# Mutating a nanobody against a K Homology domain-containing protein

Target, a K Homology domain-containing protein: MAGTIDMKLMRYINLLSKVSGVRTTKCFLYNNQIVFAVPKNLVSKAIGKGAENVRKLKSILGKRIKIVSIPSSNSREEISRFVESIVEPVEFNMLNINNGVLTISANRQSKAALIGRNRVREKELFEILKNSFNIREFKIV

Starting nanobody, numbered sequentially along its chain: EVQLVESGGGLVQAGESLRLSCAASGSTYSIHTMGWYRQPPGKQREGVAAISTDDIIWYAESVKGRFAISKANAKNTVYLQMNSLRPEDTAVYYCKVRTATDTYWGQGTQVTVSS

Computed backbone of the complex, before any changes:
Amino acid sequence: MAGTIDMKLMRYINLLSKVSGVRTTKCFLYNNQIVFAVPKNLVSKAIGKGAENVRKLKSILGKRIKIVSIPSSNSREEISRFVESIVEPVEFNMLNINNGVLTISANRQSKAALIGRNRVREKELFEILKNSFNIREFKIV
Amino acid sequence: EVQLVESGGGLVQAGESLRLSCAASGSTYSIHTMGWYRQPPGKQREGVAAISTDDIIWYAESVKGRFAISKANAKNTVYLQMNSLRPEDTAVYYCKVRTATDTYWGQGTQVTVSS
Repeated sequence: MAGTIDMKLMRYINLLSKVSGVRTTKCFLYNNQIVFAVPKNLVSKAIGKGAENVRKLKSILGKRIKIVSIPSSNSREEISRFVESIVEPVEFNMLNINNGVLTISANRQSKAALIGRNRVREKELFEILKNSFNIREFKIV
Repeated sequence: EVQLVESGGGLVQAGESLRLSCAASGSTYSIHTMGWYRQPPGKQREGVAAISTDDIIWYAESVKGRFAISKANAKNTVYLQMNSLRPEDTAVYYCKVRTATDTYWGQGTQVTVSS
């Protein structure tokens, strides 16, 4: 199971590189989207003029594509911005990190959306946070 | 760069409707989400509604069922239909656009709902 996901993500990473010239190791699935996280200075190149690269990727892969910026630091503010870019248009009130525990506060409607059916969105976000920032526990309150 | 032009605000009586619009220009192909925030007199700015390029929609609880967000892709324009307006909806309404890298805000348009 994990090996199959890893091979799929590697295919996506290689395709982004082929189409845009941008190579990243940060690719993940969220809310039926393929999300590529690239350094801020490479976002325009990854998207392409008139979004040509994103459109080509969407056409080839048959899935929604989102390009987000890798946080410039592990500060709470940068991690919050990164999470915001992944979960939009869903809003949340606050993000806090204490001793490897990341907590997001949100109203009832947003909380339900962040958790998702069968907690799928919650699990997807936790995997992203664990792999990106070594978060050991994730809570939505 | 994205530039935003808002319109549609005004003075109305409780129970009436208004439609706000926000036209985006510039590097619009990188837009992820368009939406609306509002700032009531003397209060903090709060989210109202948002719509993604893939038509995923979010509403604040206080406006759900009364307000409807929509977009016209060909015009890069987002609309907020505000029905059954109440005095507590009085605020400056701001268009908000998020791209892959940045957040942009409109100048705001005043909505005043008299009792």

All structures and binding effects described here are predicted by computation, and none is measured in a laboratory.

## D54T

Problem: The binder's D54, in CDR2, rests against R64 in a target loop. Is D54T predicted to favour or disfavour binding?

Solution: It is predicted to disfavour binding, so the starting design remains the parent. The candidate has no reliable placement on the target. Threonine probably gives up a useful negative charge near R64 while being too short to offer much in return.

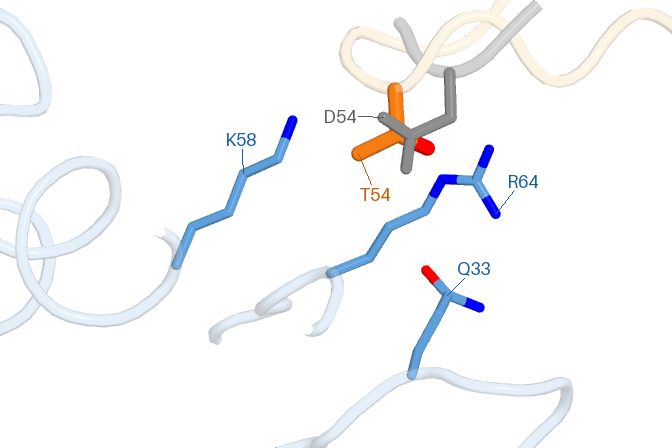
D54T beside target Q33, K58 and R64, with the old side chain gray, the new one orange and the target's residues blue. Here and below, any dashes link polar atoms that lie close in one sampled model; the text follows the consensus of the predictions, so the two can differ.

## R98Y and T101N

Problem: In the binder's CDR3, R98 forms salt bridges with target E84 and E88, while T101 lies against helical target residues K40 and V43. Could R98Y with T101N give a tighter predicted hold?

Solution: No, the predicted hold is looser, and the parent stays. The modelled arrangement is uncertain. Tyrosine cannot replace arginine's charge pairing, which is a plausible cause, although T101N may contribute.

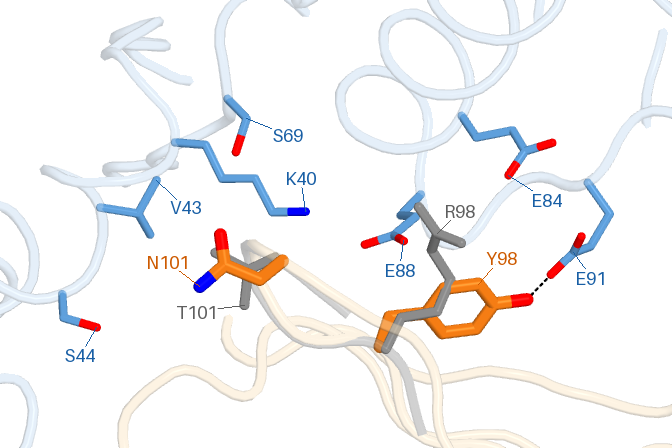
R98Y and T101N near target K40, V43, E84 and E88.

## H32N

Problem: The binder's H32, in CDR1, hydrogen-bonds to the backbone of target strand residue I67, and both touches and hydrogen-bonds to target E88. What is the predicted effect of H32N on binding?

Solution: Positive, and this candidate becomes the parent. N32 only grazes I67 and E88, and binder Y59 loses its backbone hydrogen bond to target Q109. These contacts do not explain the gain, though a smaller polar side chain may fit more easily beside the strand.

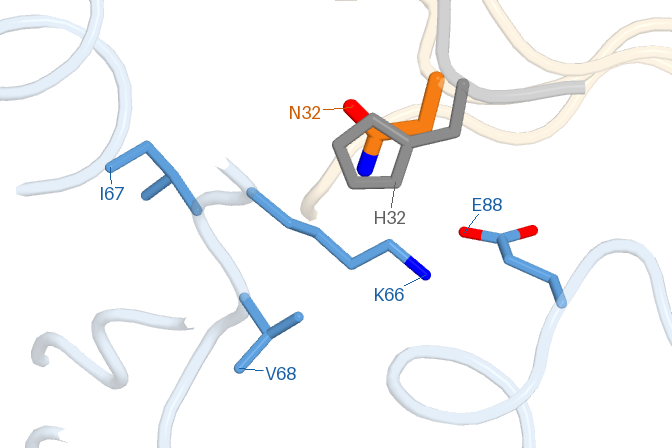
H32N beside target K66, I67, V68 and E88.

## Y29Q

Problem: The binder's Y29, in CDR1, leans on target I47 and G50. Is the Y29Q candidate predicted to be the better binder?

Solution: No, it is predicted to be comparable, so the parent is kept. Q29 retains only the G50 contact. Elsewhere, binder N32 hydrogen-bonds to the target's I67 backbone, and binder A100 gains contact with target V43 and a backbone-to-backbone hydrogen bond with S69. The aromatic ring seems dispensable, perhaps because these gains offset its loss.

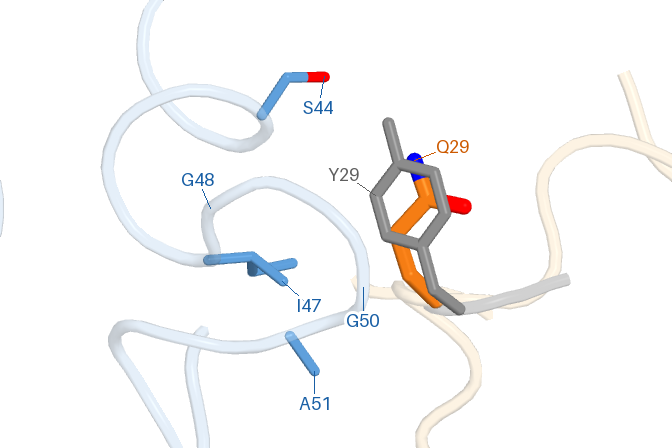
Y29Q near target I47, G50 and A51.

## Y29L and T33D

Problem: In CDR1, binder Y29 touches target I47 and G50, while binder T33 hydrogen-bonds to E88 and meets P89 in a target loop. With Y29L and T33D, would the modelled binder hold on more firmly?

Solution: No, much less firmly, and both mutations are dropped. No dependable complex emerges. Aspartate beside the negative E88 suggests repulsion, but the leucine's share cannot be separated.

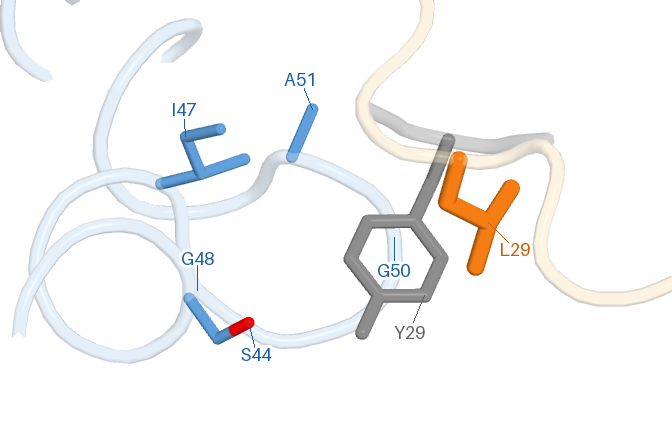
Y29L, laid onto the earlier design's pose, near target I47, G50 and A51.

## T101R

Problem: The binder's T101 sits against K40 and V43 on a target helix. Would T101R be a predicted step backward?

Solution: Yes, predicted binding worsens sharply, and the parent stands. The candidate's position on the target is unresolved, so no contacts explain the loss. A long, positive side chain near K40 may be hard to accommodate in this particular parent.

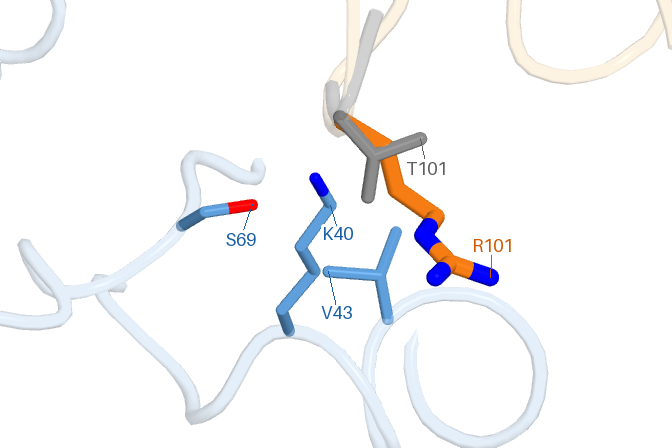
T101R beside target K40, V43 and S69.

## S52Y and R98F

Problem: Binder S52, in CDR2, just brushes target P89, and binder R98 pairs with target E84 and E88. Are S52Y and R98F together expected to favour or disfavour binding?

Solution: They are expected to disfavour it strongly, and neither is kept. The docking is unreliable. Phenylalanine leaves the two glutamates without their positive partner, and tyrosine may crowd P89, so either could be responsible.

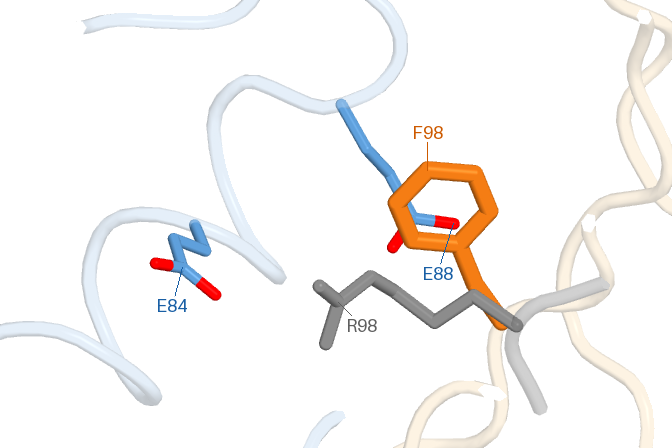
R98F beside target E84 and E88.

## Y29Q and D54K

Problem: Binder Y29 contacts target I47 and G50. In this parent, binder D54 forms a salt bridge with target K58 and rests on R64. Could Y29Q with D54K tighten the predicted hold?

Solution: No, the predicted hold is far looser, with no trustworthy pose, and the parent is unchanged. Y29Q alone makes little difference to this same parent, which points to D54K. Lysine probably repels the positive K58 and R64.

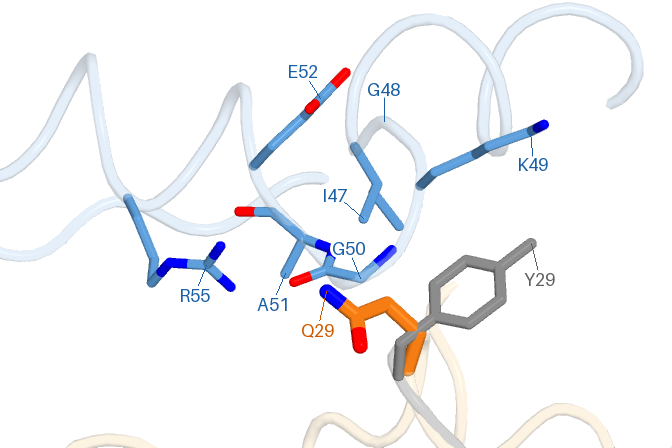
Y29Q, laid onto the earlier design's pose, near target I47, G50 and A51.

## S30I and K96R

Problem: Binder S30, in CDR1, has only slight contact with target I47, and binder K96, in CDR3, forms a salt bridge with target E91. What is the predicted effect of S30I with K96R?

Solution: Negative, so the parent stays. I30 settles against I47, R96 keeps the salt bridge, and binder Y59 regains its bond to target Q109. However, binder Y29 leaves target I47 and G50, and binder A100 loses its backbone hydrogen bond to target S69. The larger side chains may displace neighbours that matter more.

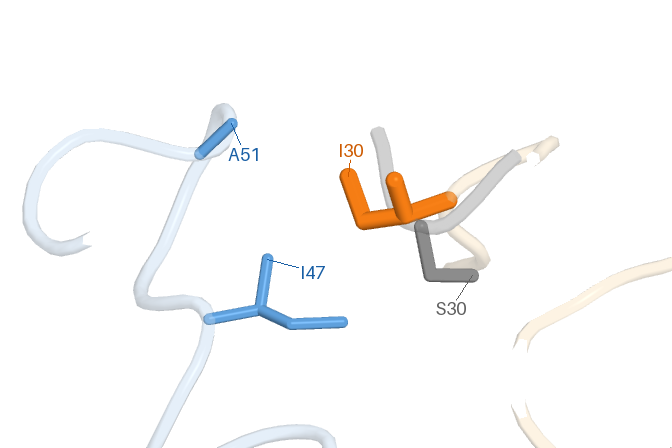
S30I beside target I47 and A51.

## A50G and D54Y

Problem: In CDR2, binder A50 touches target P89, while binder D54 pairs with target K58 and lies against R64. Is the candidate with A50G and D54Y predicted to be the better binder?

Solution: Yes, it is predicted better and becomes the parent. Binder G50 scarcely reaches P89. Y54 lies against target K58, R64 and I65, hydrogen-bonding to R64 through its own backbone and also to the backbone of I65. Binder N32 gains a hydrogen bond to the target's I67 backbone.

An aromatic ring suits the long hydrocarbon stems of lysine and arginine, which may outweigh the lost salt bridge. Still, the glycine's contribution is not separated from the tyrosine's.

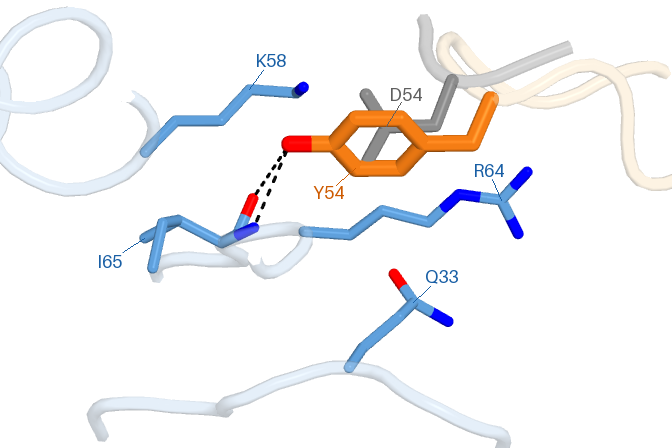
D54Y among target Q33, K58, R64 and I65.

## T33V and Y54D

Problem: Binder T33 hydrogen-bonds to target E88 and touches E88 and P89. Binder Y54 spans target K58, R64 and I65. With T33V and Y54D, would the modelled binder hold on more firmly?

Solution: No, far less firmly, and the parent is retained. V33 keeps the surface contacts but has no hydroxyl for the hydrogen bond. D54 forms a salt bridge with R64 and a hydrogen bond with target Q33, yet loses K58 and I65. Binder K96 also loses its salt bridge to target E91. Charge pairing seems a poor substitute for the ring's broad contact, though T33V may share the blame.

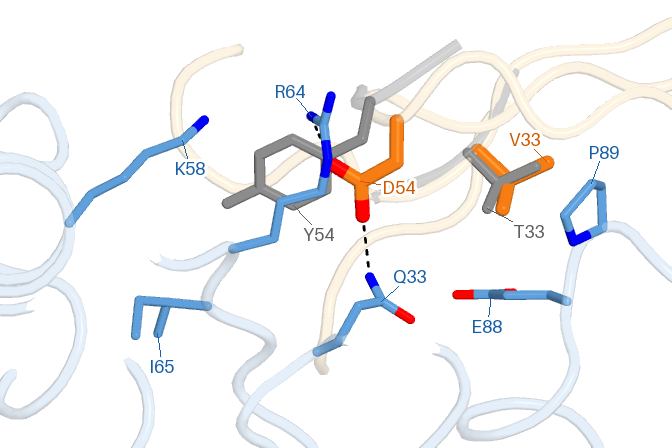
Y54D and T33V near target Q33, K58, R64, I65, E88 and P89.

## T33I and R98N

Problem: Binder T33 meets target E88 and P89, hydrogen-bonding to E88, while binder R98 bridges target E84 and E88. Would T33I with R98N be a predicted step backward?

Solution: Yes, predicted binding worsens greatly, and both are discarded. The binding geometry is uncertain. Short, neutral asparagine cannot supply the salt bridges, and isoleucine adds bulk beside E88. Either change could unsettle this acidic patch.

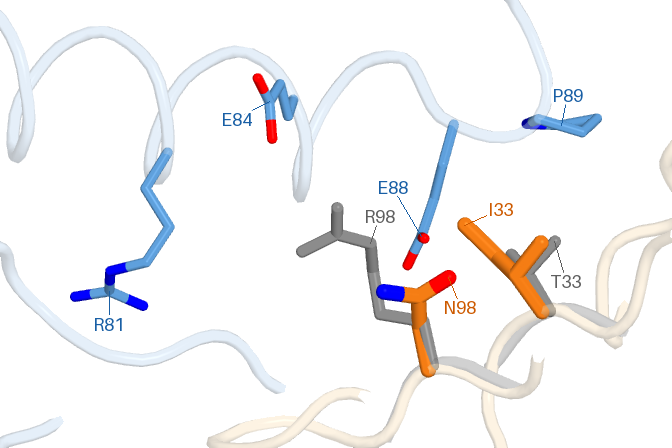
T33I and R98N, laid onto the earlier design's pose, near target R81, E84, E88 and P89.

## Y29Q and I56D

Problem: Binder Y29 now touches target I47, G50 and A51, and binder I56, in CDR2, rests on target P89. Are Y29Q and I56D together predicted to favour or disfavour binding?

Solution: They are predicted to favour it, giving a new parent. Q29 touches only target G50. D56 keeps the P89 contact while adding a hydrogen bond to target N31 and a salt bridge with target R64. These polar contacts are the likelier source of the gain, since Y29Q alone is roughly neutral, albeit in an earlier parent.

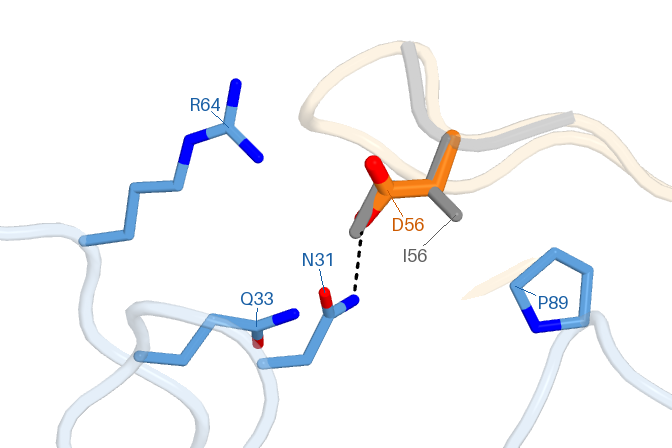
I56D among target N31, Q33, R64 and P89.

## N32R

Problem: The binder's N32 hydrogen-bonds to the backbone of target I67. Could N32R give a tighter predicted hold?

Solution: No, the predicted hold is much looser, so the parent stays. R32 keeps that bond, touches target K66 and forms a salt bridge with E88. Binder S52 and K64 also gain contacts with target P89 and Q109, respectively.

However, binder T33 and D56 lose their hydrogen bonds to target E88 and N31, and binder R98 lies less closely against E88. The new arginine may compete for a glutamate that already has partners.

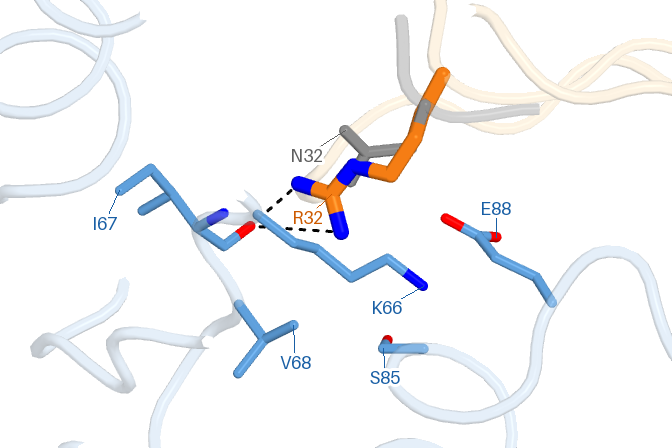
N32R near target K66, I67, S85 and E88.

## I51P and Y54F

Problem: In CDR2, binder I51 hardly meets target P89, while binder Y54 lies along target K58, R64 and I65, hydrogen-bonding to the last two. What is the predicted effect of I51P with Y54F?

Solution: Negative, and strongly so, leaving the parent in place. The candidate cannot be positioned with confidence. Proline may distort the backbone at the base of CDR2, and phenylalanine lacks the hydroxyl that probably reaches the I65 backbone. The pair does not tell these explanations apart.

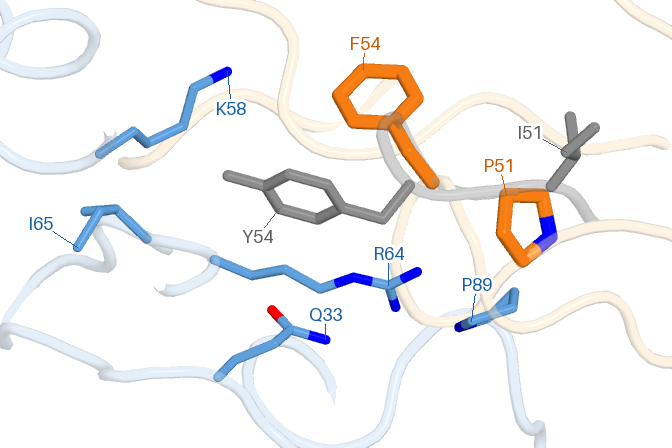
Y54F and I51P, laid onto the earlier design's pose, near target K58, R64, I65 and P89.

## I51D

Problem: The binder's I51 makes only glancing contact with target P89. Is the I51D candidate predicted to be the better binder?

Solution: No, it is predicted to be far worse, with no credible pose, and is set aside. So slight a contact cannot explain the loss. This isoleucine usually points into a nanobody's core, where a charge could destabilize the support for CDR2.

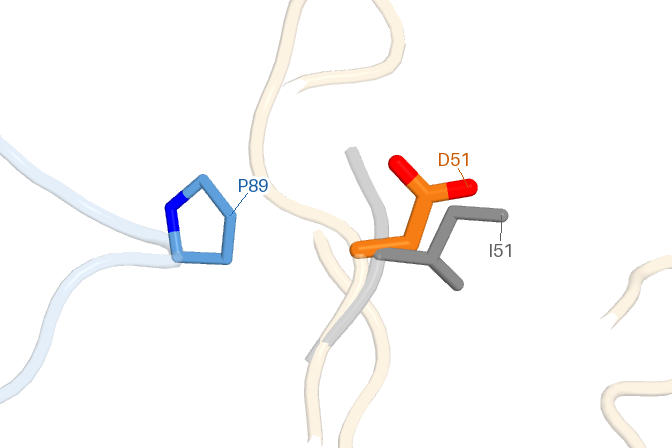
I51D, laid onto the earlier design's pose, near target P89.

## T33A and T101R

Problem: Binder T33 hydrogen-bonds to target E88 and touches E88 and P89, while binder T101 contacts target K40 and V43. With T33A and T101R, would the modelled binder hold on more firmly?

Solution: Yes, more firmly, and this candidate becomes the parent. A33 touches only E88. R101 keeps both helix contacts and adds a hydrogen bond to the K40 backbone, while binder R98 gains contact with target S85.

T101R alone is predicted to be very harmful in an earlier parent, so its value seems to depend on context. The smaller A33, or the other mutations adopted in between, may let the arginine settle.

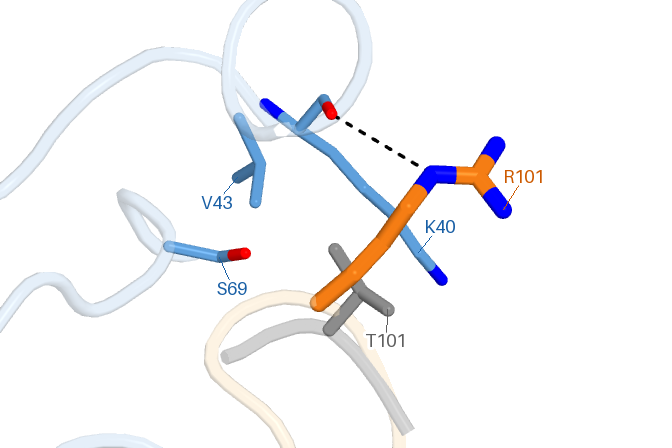
T101R beside target K40, V43 and S69.

## K96H and A100Y

Problem: In CDR3, binder K96 now only skims target E91. Binder A100 rests on target I67 and uses its backbone to hydrogen-bond with S69. Would K96H with A100Y be a predicted step backward?

Solution: Yes, predicted binding worsens considerably, and the parent is kept. No convincing arrangement is found. Tyrosine may be too bulky where the two backbones approach closely, although histidine's weaker attraction to E91 could also matter.

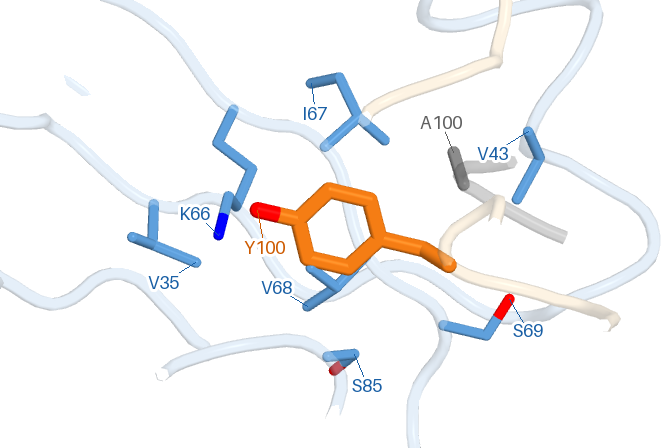
A100Y, laid onto the earlier design's pose, near target V43, I67, V68 and S69.

## The resulting design

The best design overall carries Y29Q, H32N, T33A, A50G, D54Y, I56D and T101R. It is predicted to bind far better than the starting nanobody, and its interface is modelled with confidence.

Final sequence: EVQLVESGGGLVQAGESLRLSCAASGSTQSINAMGWYRQPPGKQREGVAGISTYDDIWYAESVKGRFAISKANAKNTVYLQMNSLRPEDTAVYYCKVRTARDTYWGQGTQVTVSS

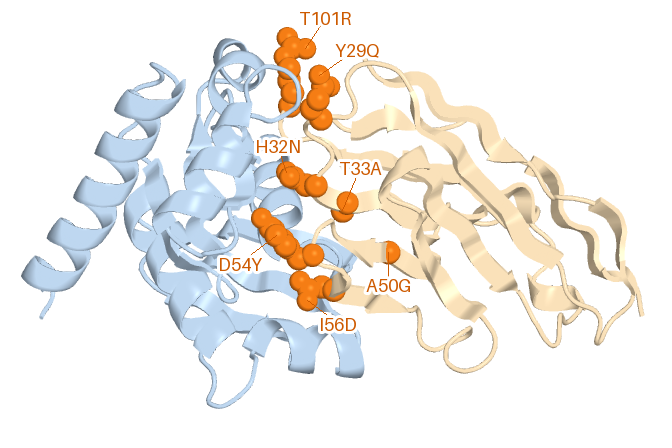
The whole final complex, with the target pale blue, the binder pale orange and the side chains that differ from the start as orange spheres.

## What the predictions favor against this target

At the target's acidic E84 and E88, the predictions favor arginine at binder position 98. Every candidate replacing it fares worse, although each carries a second mutation. At the basic K58 and R64, they favor tyrosine at binder 54, which also reaches the I65 backbone, with aspartate at binder 56 bonding to target N31.

Along the target strand from K66 to S69, compact residues appear to suit best: binder N32 and A100 both hydrogen-bond there. Binder W58 covers target P89, V90 and E91, framework Y37 bonds to E91, and D102 pairs with target K40, but these three binder positions are untested. Binder position 29 tolerates glutamine, while R101 is favored only in the later design that also has A33.

The predictions argue against arginine at binder 32, threonine or lysine at 54, and disturbing the hydrophobic I51. More tentatively, they discourage acidic or larger hydrophobic residues at 33 and bulk at 100. An added salt bridge is not enough to improve predicted binding when neighbouring contacts are lost along the way.